Engineer: The target is the putative lipid-transfer protein DIR1 from Arabidopsis thaliana.

Target sequence: AIDLCGMSQDELNECKPAVSKENPTSPSQPCCTALQHADFACLCGYKNSPWLGSFGVDPELASALPKQCGLANAPTC

Starting minibinder: SPARNEALVILNMSIDMIRENGPKKKKAYKVAIRSLKKIGRDNQEIIDALDEFEKLVDAKASKAKLVAAAKRAKSLVMQ

Predicted structure:
């Protein structure tokens, strides 16, 4: 199984609409549940990744996502 | 390994984008390929598969050919 920063591929896909540059949505409950076990320091290392940007991920929305899910201990990237 | 998992995520996202957009996202596919070449730089089979994938991206090959090339690279990463 694929696991990046504590998140499976399915969990990453679940959060993708909430961090999309085009028509972003509010994060789904499954996305927010997945973020509870994510390694935020690891995820912050990908914030300026060229391949994430090329797939339409907005780095500011991605940085704000844990706070949108009410996760008070999320680091600021 | 974390590097292998990163490569698999990039390839899965590439396949999804190809299925939605076909050859129209050439720039995105080339950025993905460059990232994958950095990860797989010590594995000539992976580099060769990525070179083939890149040739098809540059030629704006069909969706089917692009998916097949990305899946070939994915199968090699999974080994």
């Amino acid at each position: 199984a694929i696991d990046l920063c504590g998140m499976s591929q399915d969990e990453l896909n679940e959060c993708k609409p909430a961090v999309s540059k085009e028509n972003p949505t509010s994060p789904s409950q499954p996305c927010c549940t997945a973020l509870q076990h994510a390694d935020f320091a690891c995820l912050c290392g990908y914030k300026n990744s060229p391949w994430l940007g090329s797939f339409g991920v907005d780095p500011e929305l991605a940085s704000a996502l844990p706070k949108q899910c009410g996760l008070a201990n999320a680091p600021t990237c | 390994s974390p590097a292998r998992n990163e490569a698999l995520v990039i390839l899965n996202m590439s396949i999804d984008m190809i299925r939605e957009n076909g050859p129209k996202k050439k720039k995105a596919y080339k950025v993905a390929i460059r990232s994958l070449k950095k990860i797989g730089r010590d594995n000539q089979e992976i580099i060769d598969a990525l070179d083939e994938f890149e040739k098809l991206v540059d030629a704006k090959a069909s969706k089917a050919k692009l998916v097949a090339a990305a899946k070939r690279a994915k199968s090699l990463v999974m080994q």

Analyst: All structures and binding effects here are inferred by computation, not observed.

Engineer: In the first trial, does V to L at binder position 31 tend to improve or spoil binding?

Analyst: It is predicted to spoil it. On helix 2, valine rests against the target's P50, W51 and S54, while leucine keeps only S54. The longer side chain probably fits this spot poorly, so valine stays.

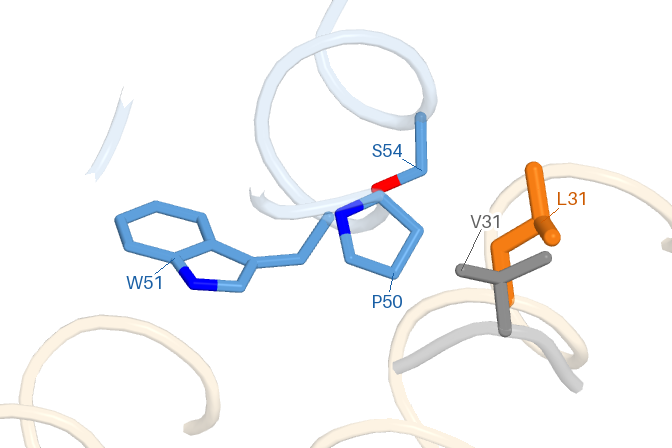
V to L at position 31, with the old side chain gray, the new one orange, and target P50, W51 and S54 blue. These views use one predicted model apiece and draw its polar contacts as dashes; the text goes by what most predictions agree on, which may be fewer bonds.

Engineer: If G to A at position 40 were the only difference, would binding remain the same?

Analyst: Yes, about the same is expected. Neither residue makes lasting contact with the target from this part of helix 2, and the swap is not kept.

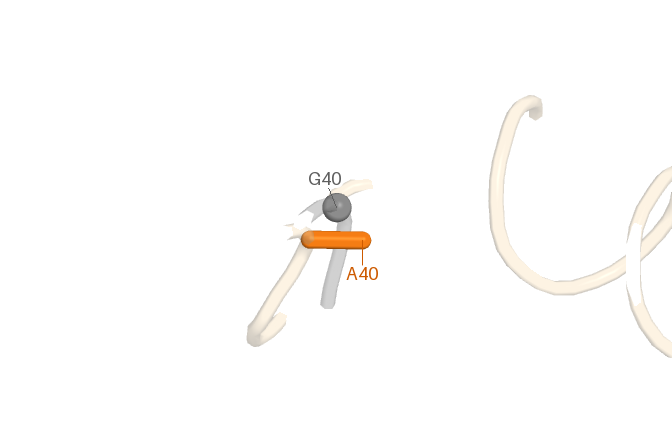
G to A at position 40, with no target residue close enough to draw.

Engineer: Does S to Y at position 35 reduce the binder's hold?

Analyst: Yes, the modelled hold is reduced. Both residues meet target W51 from helix 2, but binder E6 stops resting against that ring. Tyrosine may crowd its neighbours.

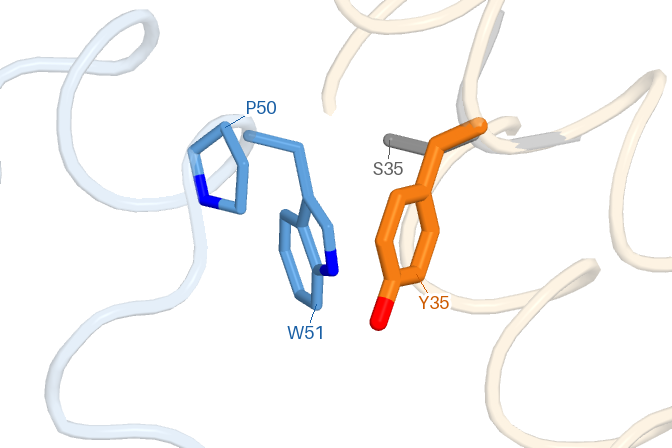
S to Y at position 35, near target P50 and W51.

Engineer: Does S to Y at position 14 help or harm binding?

Analyst: It harms predicted binding. On helix 1, tyrosine keeps serine's contact with target F55 and adds hydrogen bonds to the backbone of W51 and F55. However, binder E6 and V9 lose their packing against W51, which may outweigh those bonds.

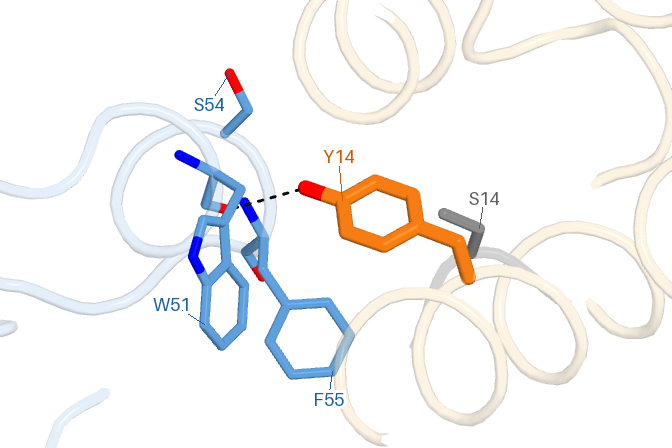
S to Y at position 14, near target W51, S54 and F55.

Engineer: With only P to A at position 2, would binding stay level?

Analyst: Yes, roughly level in the predictions. At the start of helix 1, proline just grazes target L4, and alanine grazes L4 and Y46. Little seems to depend on either, and proline stays.

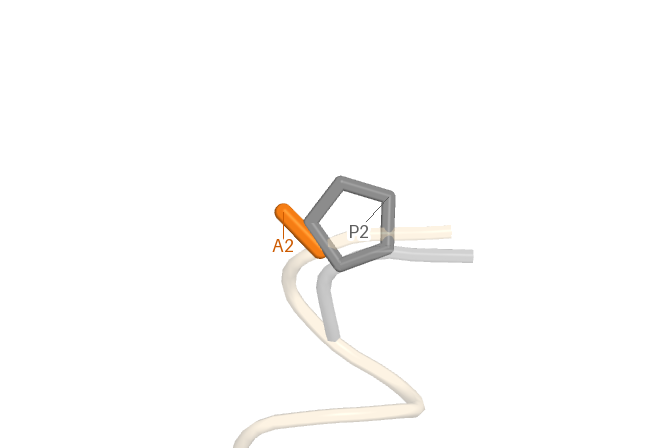
P to A at position 2, with no target residue close enough to draw.

Engineer: Does M to F at position 13 loosen the hold?

Analyst: No, the predicted hold becomes firmer, making this the best design so far. Like methionine, phenylalanine reaches from helix 1 to target K16, W51 and F55. The partners are unchanged, but a rigid ring plausibly suits that aromatic patch better than a flexible chain.

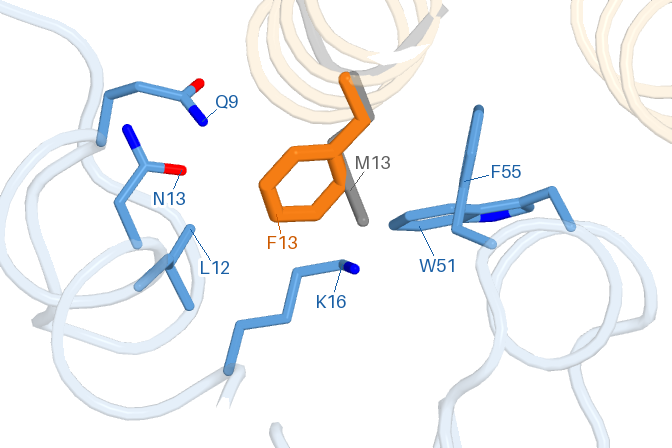
M to F at position 13, among target Q9, L12, N13, K16, W51 and F55.

Engineer: Building on that, does A to F at position 32 improve or spoil binding?

Analyst: It is expected to spoil it. Alanine on helix 2 only brushes target F55, whereas phenylalanine lies against W51, S54 and F55. Binder F13 meanwhile trades target K16 and W51 for L12, so the added ring may compete for room.

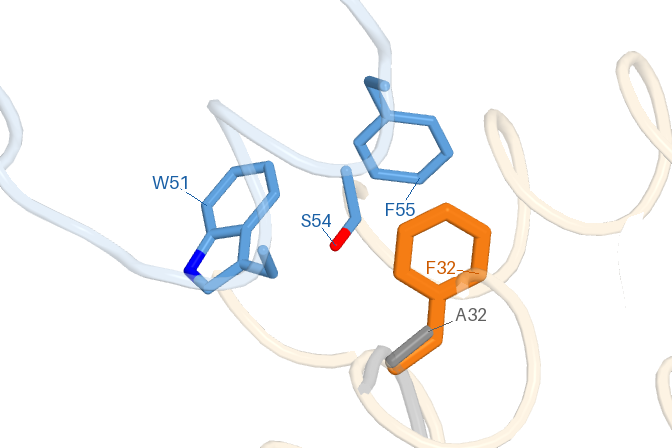
A to F at position 32, beside target W51, S54 and F55.

Engineer: Would R to E at position 34 alone leave binding unchanged?

Analyst: Yes, computed binding hardly moves. Neither side chain steadily engages the target from this helix 2 site, which probably explains why reversing the charge matters so little. Arginine stays.

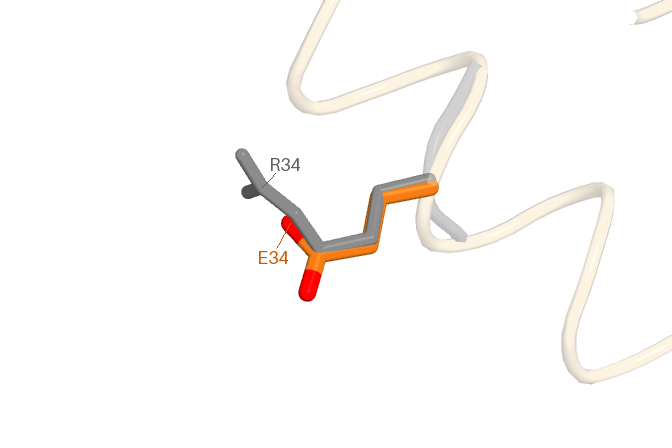
R to E at position 34, with no target residue close enough to draw.

Engineer: Do E to V at position 6 and V to W at position 31 together reduce the hold?

Analyst: Yes, the predicted hold is far weaker. Binder E6 had touched target Y46 and hydrogen-bonded to W51, while V31 met target P50 and S54. The variant cannot be placed reliably, so its contacts are unknown, and neither swap can be singled out.

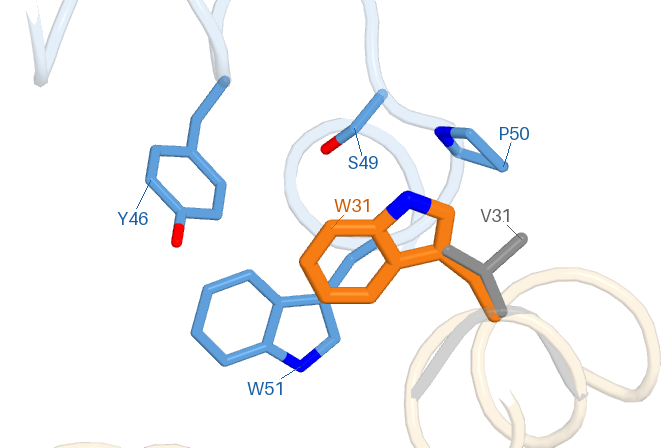
V to W at position 31, with the old binder laid onto the new pose, near target Y46, S49, P50 and W51.

Engineer: Is L to M at position 8 better or worse for binding?

Analyst: Seemingly neither, by prediction. Both side chains on helix 1 lean against target I2, suggesting that either hydrophobic residue serves. Leucine is retained.

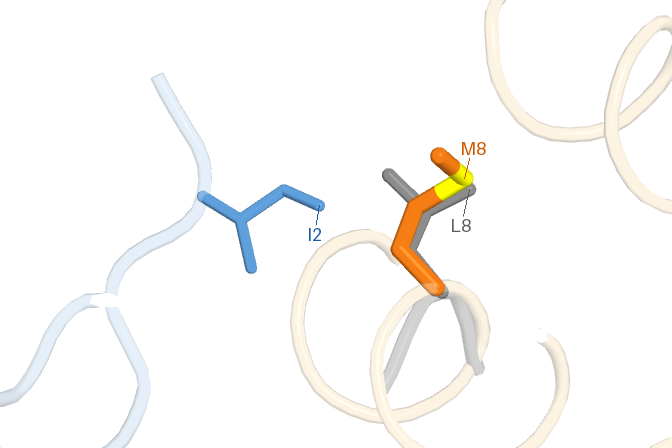
L to M at position 8, beside target I2.

Engineer: With N to K at position 5 and V to H at position 31, would binding remain the same?

Analyst: No, it is predicted to fall sharply. Lysine on helix 1 preserves asparagine's hydrogen bond to the backbone of target D3. Histidine keeps target S54 but loses P50, whose nonpolar ring may prefer valine, though this trial cannot separate the swaps.

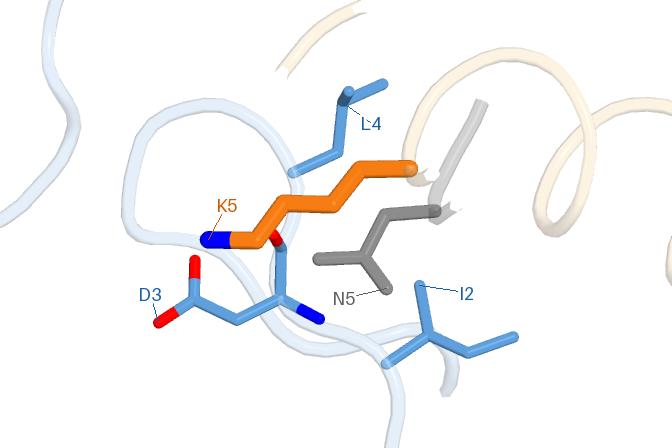
N to K at position 5, near target I2, D3 and L4.

Engineer: Do I to L at position 10 and V to Y at position 31 weaken the hold?

Analyst: Yes, the modelled hold weakens greatly. Leucine on helix 1 retains target W51 and F55, while tyrosine keeps P50 and exchanges S54 for W51 and F55. Helix 1 also loses packing against target D3 and L4, so the pair may shift how the binder sits.

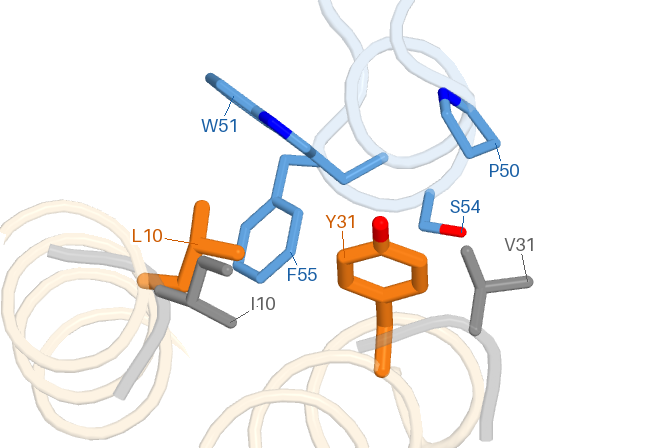
V to Y at position 31 and I to L at position 10, with target P50, W51, S54 and F55.

Engineer: Does A to I at position 32 tend to improve or spoil binding?

Analyst: It improves predicted binding and joins F13 in the best design so far. Where alanine skimmed target F55, isoleucine settles against S54 and F55, and the backbone of binder A28 gains a hydrogen bond to S54. Isoleucine may fill the gap without phenylalanine's bulk. Binder F13 loses target K16 and W51 here too, so those losses alone cannot explain the phenylalanine result.

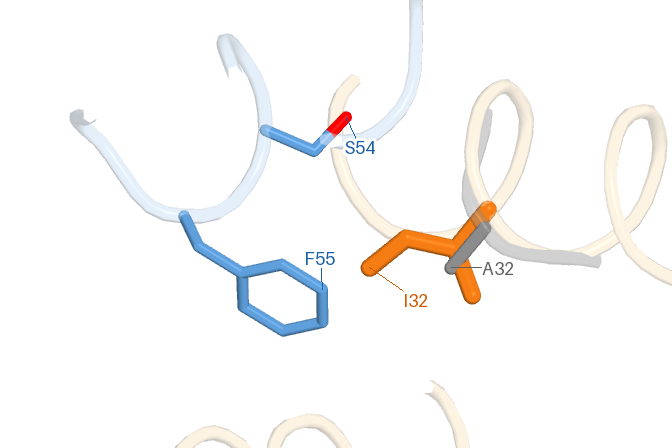
A to I at position 32, beside target S54 and F55.

Engineer: Would binding hold steady with E to Y at position 6 and I to L at position 32?

Analyst: No, a large drop is computed. Tyrosine keeps glutamate's partners and adds target L4 and a hydrogen bond to S49, while leucine adds W51. Binder V9 loses target L12 and binder I10 loses target F55, but the contacts give no clear cause.

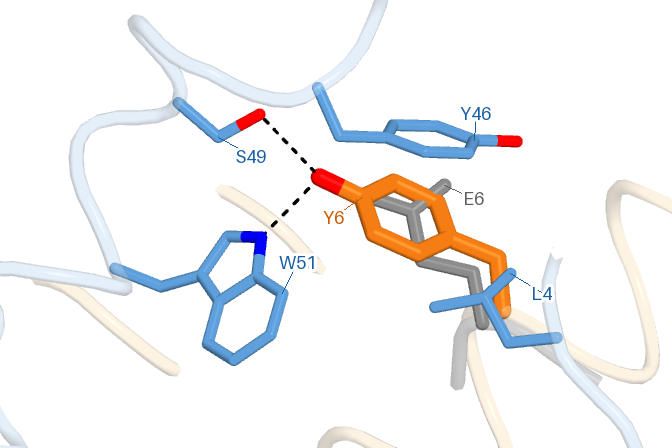
E to Y at position 6, near target L4, Y46, S49 and W51.

Engineer: Do V to Y at position 9 and S to F at position 35 reduce the hold?

Analyst: Yes, the expected hold is much reduced. Valine had nestled among target L4, Q9 and L12, and serine against W51. No trustworthy arrangement emerges for the variant, leaving no new contacts to interpret.

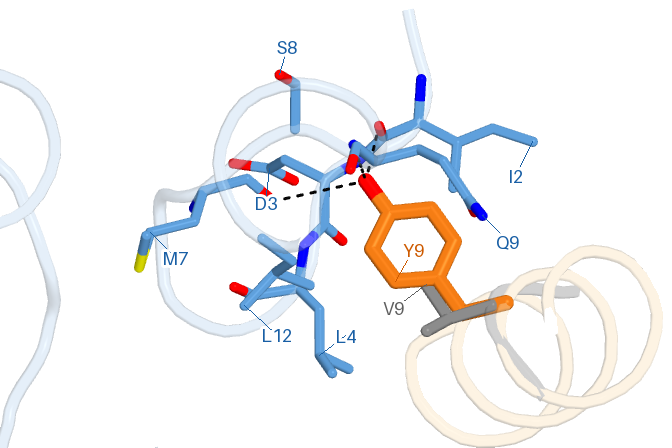
V to Y at position 9 in the paired swap, with target residues including L4, Q9 and L12.

Engineer: Does V to Y at position 9 help or harm by itself?

Analyst: It badly harms predicted binding. Tyrosine reaches beyond valine's partners and hydrogen-bonds to the backbone of target I2, D3, L4 and M7, while binder I10 loses target F55. Accommodating the ring may strain the fit despite the added contacts.

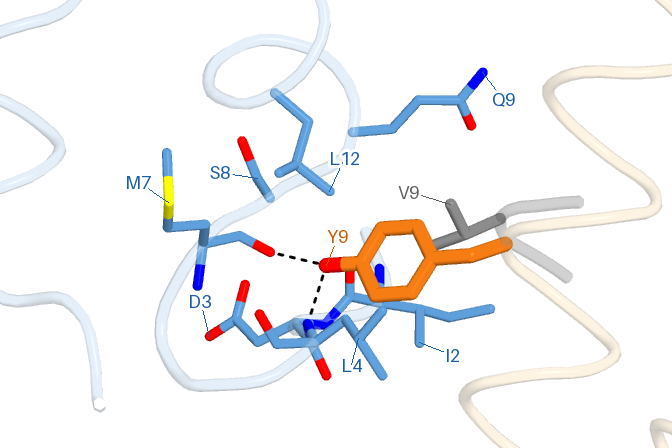
V to Y at position 9, among target I2, D3, L4, M7, S8, Q9 and L12.

Engineer: If I to Y at position 10 were the only change, would binding stay the same?

Analyst: No, it is predicted to decrease steeply. Tyrosine keeps target W51 and F55 and hydrogen-bonds to W51, but binder E6 loses its own bond there. Helix 2 loses its bond to target S54 and contact with P50, suggesting that the ring displaces useful interactions.

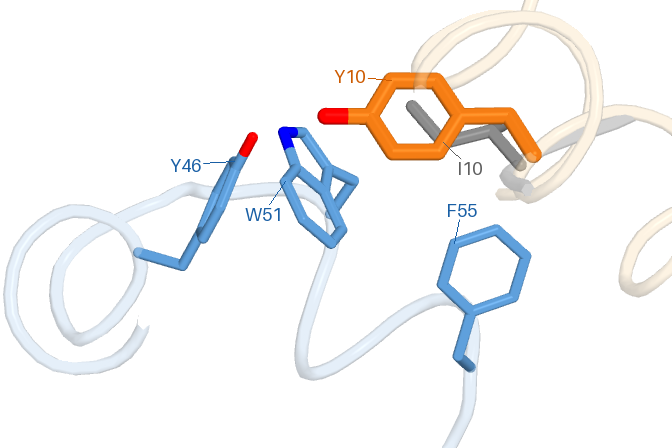
I to Y at position 10, near target Y46, W51 and F55.

Engineer: Do F to W at position 13 and G to A at position 40 loosen the hold?

Analyst: No, the computed hold becomes firmer, and both are kept. Tryptophan retains phenylalanine's contacts with target L12 and F55, recovers K16 and W51, and hydrogen-bonds to target N13. Binder position 40 still has no lasting contact, and its swap was neutral alone earlier, so tryptophan probably supplies the gain.

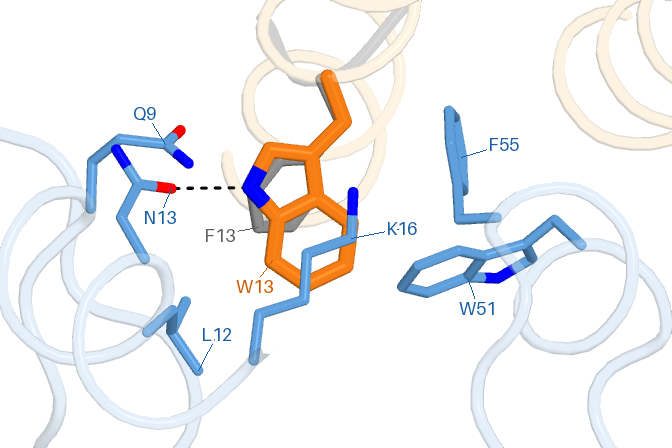
F to W at position 13, among target Q9, L12, N13, K16, W51 and F55.

Engineer: Which design is best overall?

Analyst: The one carrying W13, I32 and A40. It is predicted to bind far better than the start, with a confidently modelled interface.

Final sequence: SPARNEALVILNWSIDMIRENGPKKKKAYKVIIRSLKKIARDNQEIIDALDEFEKLVDAKASKAKLVAAAKRAKSLVMQ

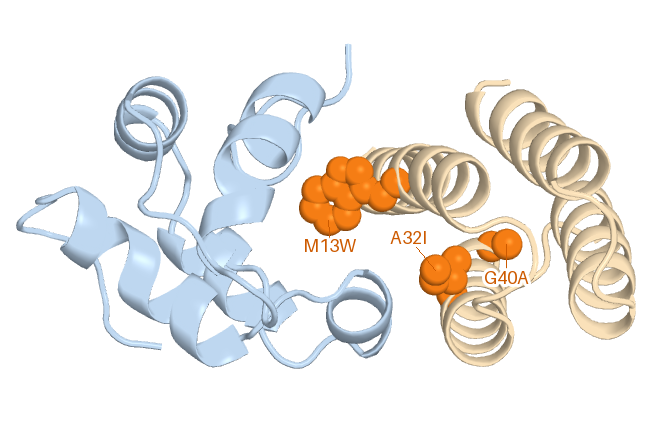
The final complex, with the target pale blue, the binder pale orange, and side chains that differ from the start as orange spheres.

Engineer: What does this target want from a binder?

Analyst: The predictions favor close-fitting cover for the target's W51 and F55: a large aromatic at binder position 13, preferably tryptophan, and isoleucine at 10 and 32. They favor compact valines at 9 and 31, facing target L4 and L12 and target P50 respectively, and leucine or methionine at 8 against target I2. Polar binder residues N5, E6 and N12 supply hydrogen bonds to the target's D3 backbone, W51 and Q9, while positions 2, 34 and 40 tolerate the swaps tried.

The predictions disfavor tyrosine at 9, 10, 14 or 35, even where it adds hydrogen bonds, with small serine preferred at the latter two. They also argue against phenylalanine at 32 and larger residues at 31, although only leucine is tried there alone.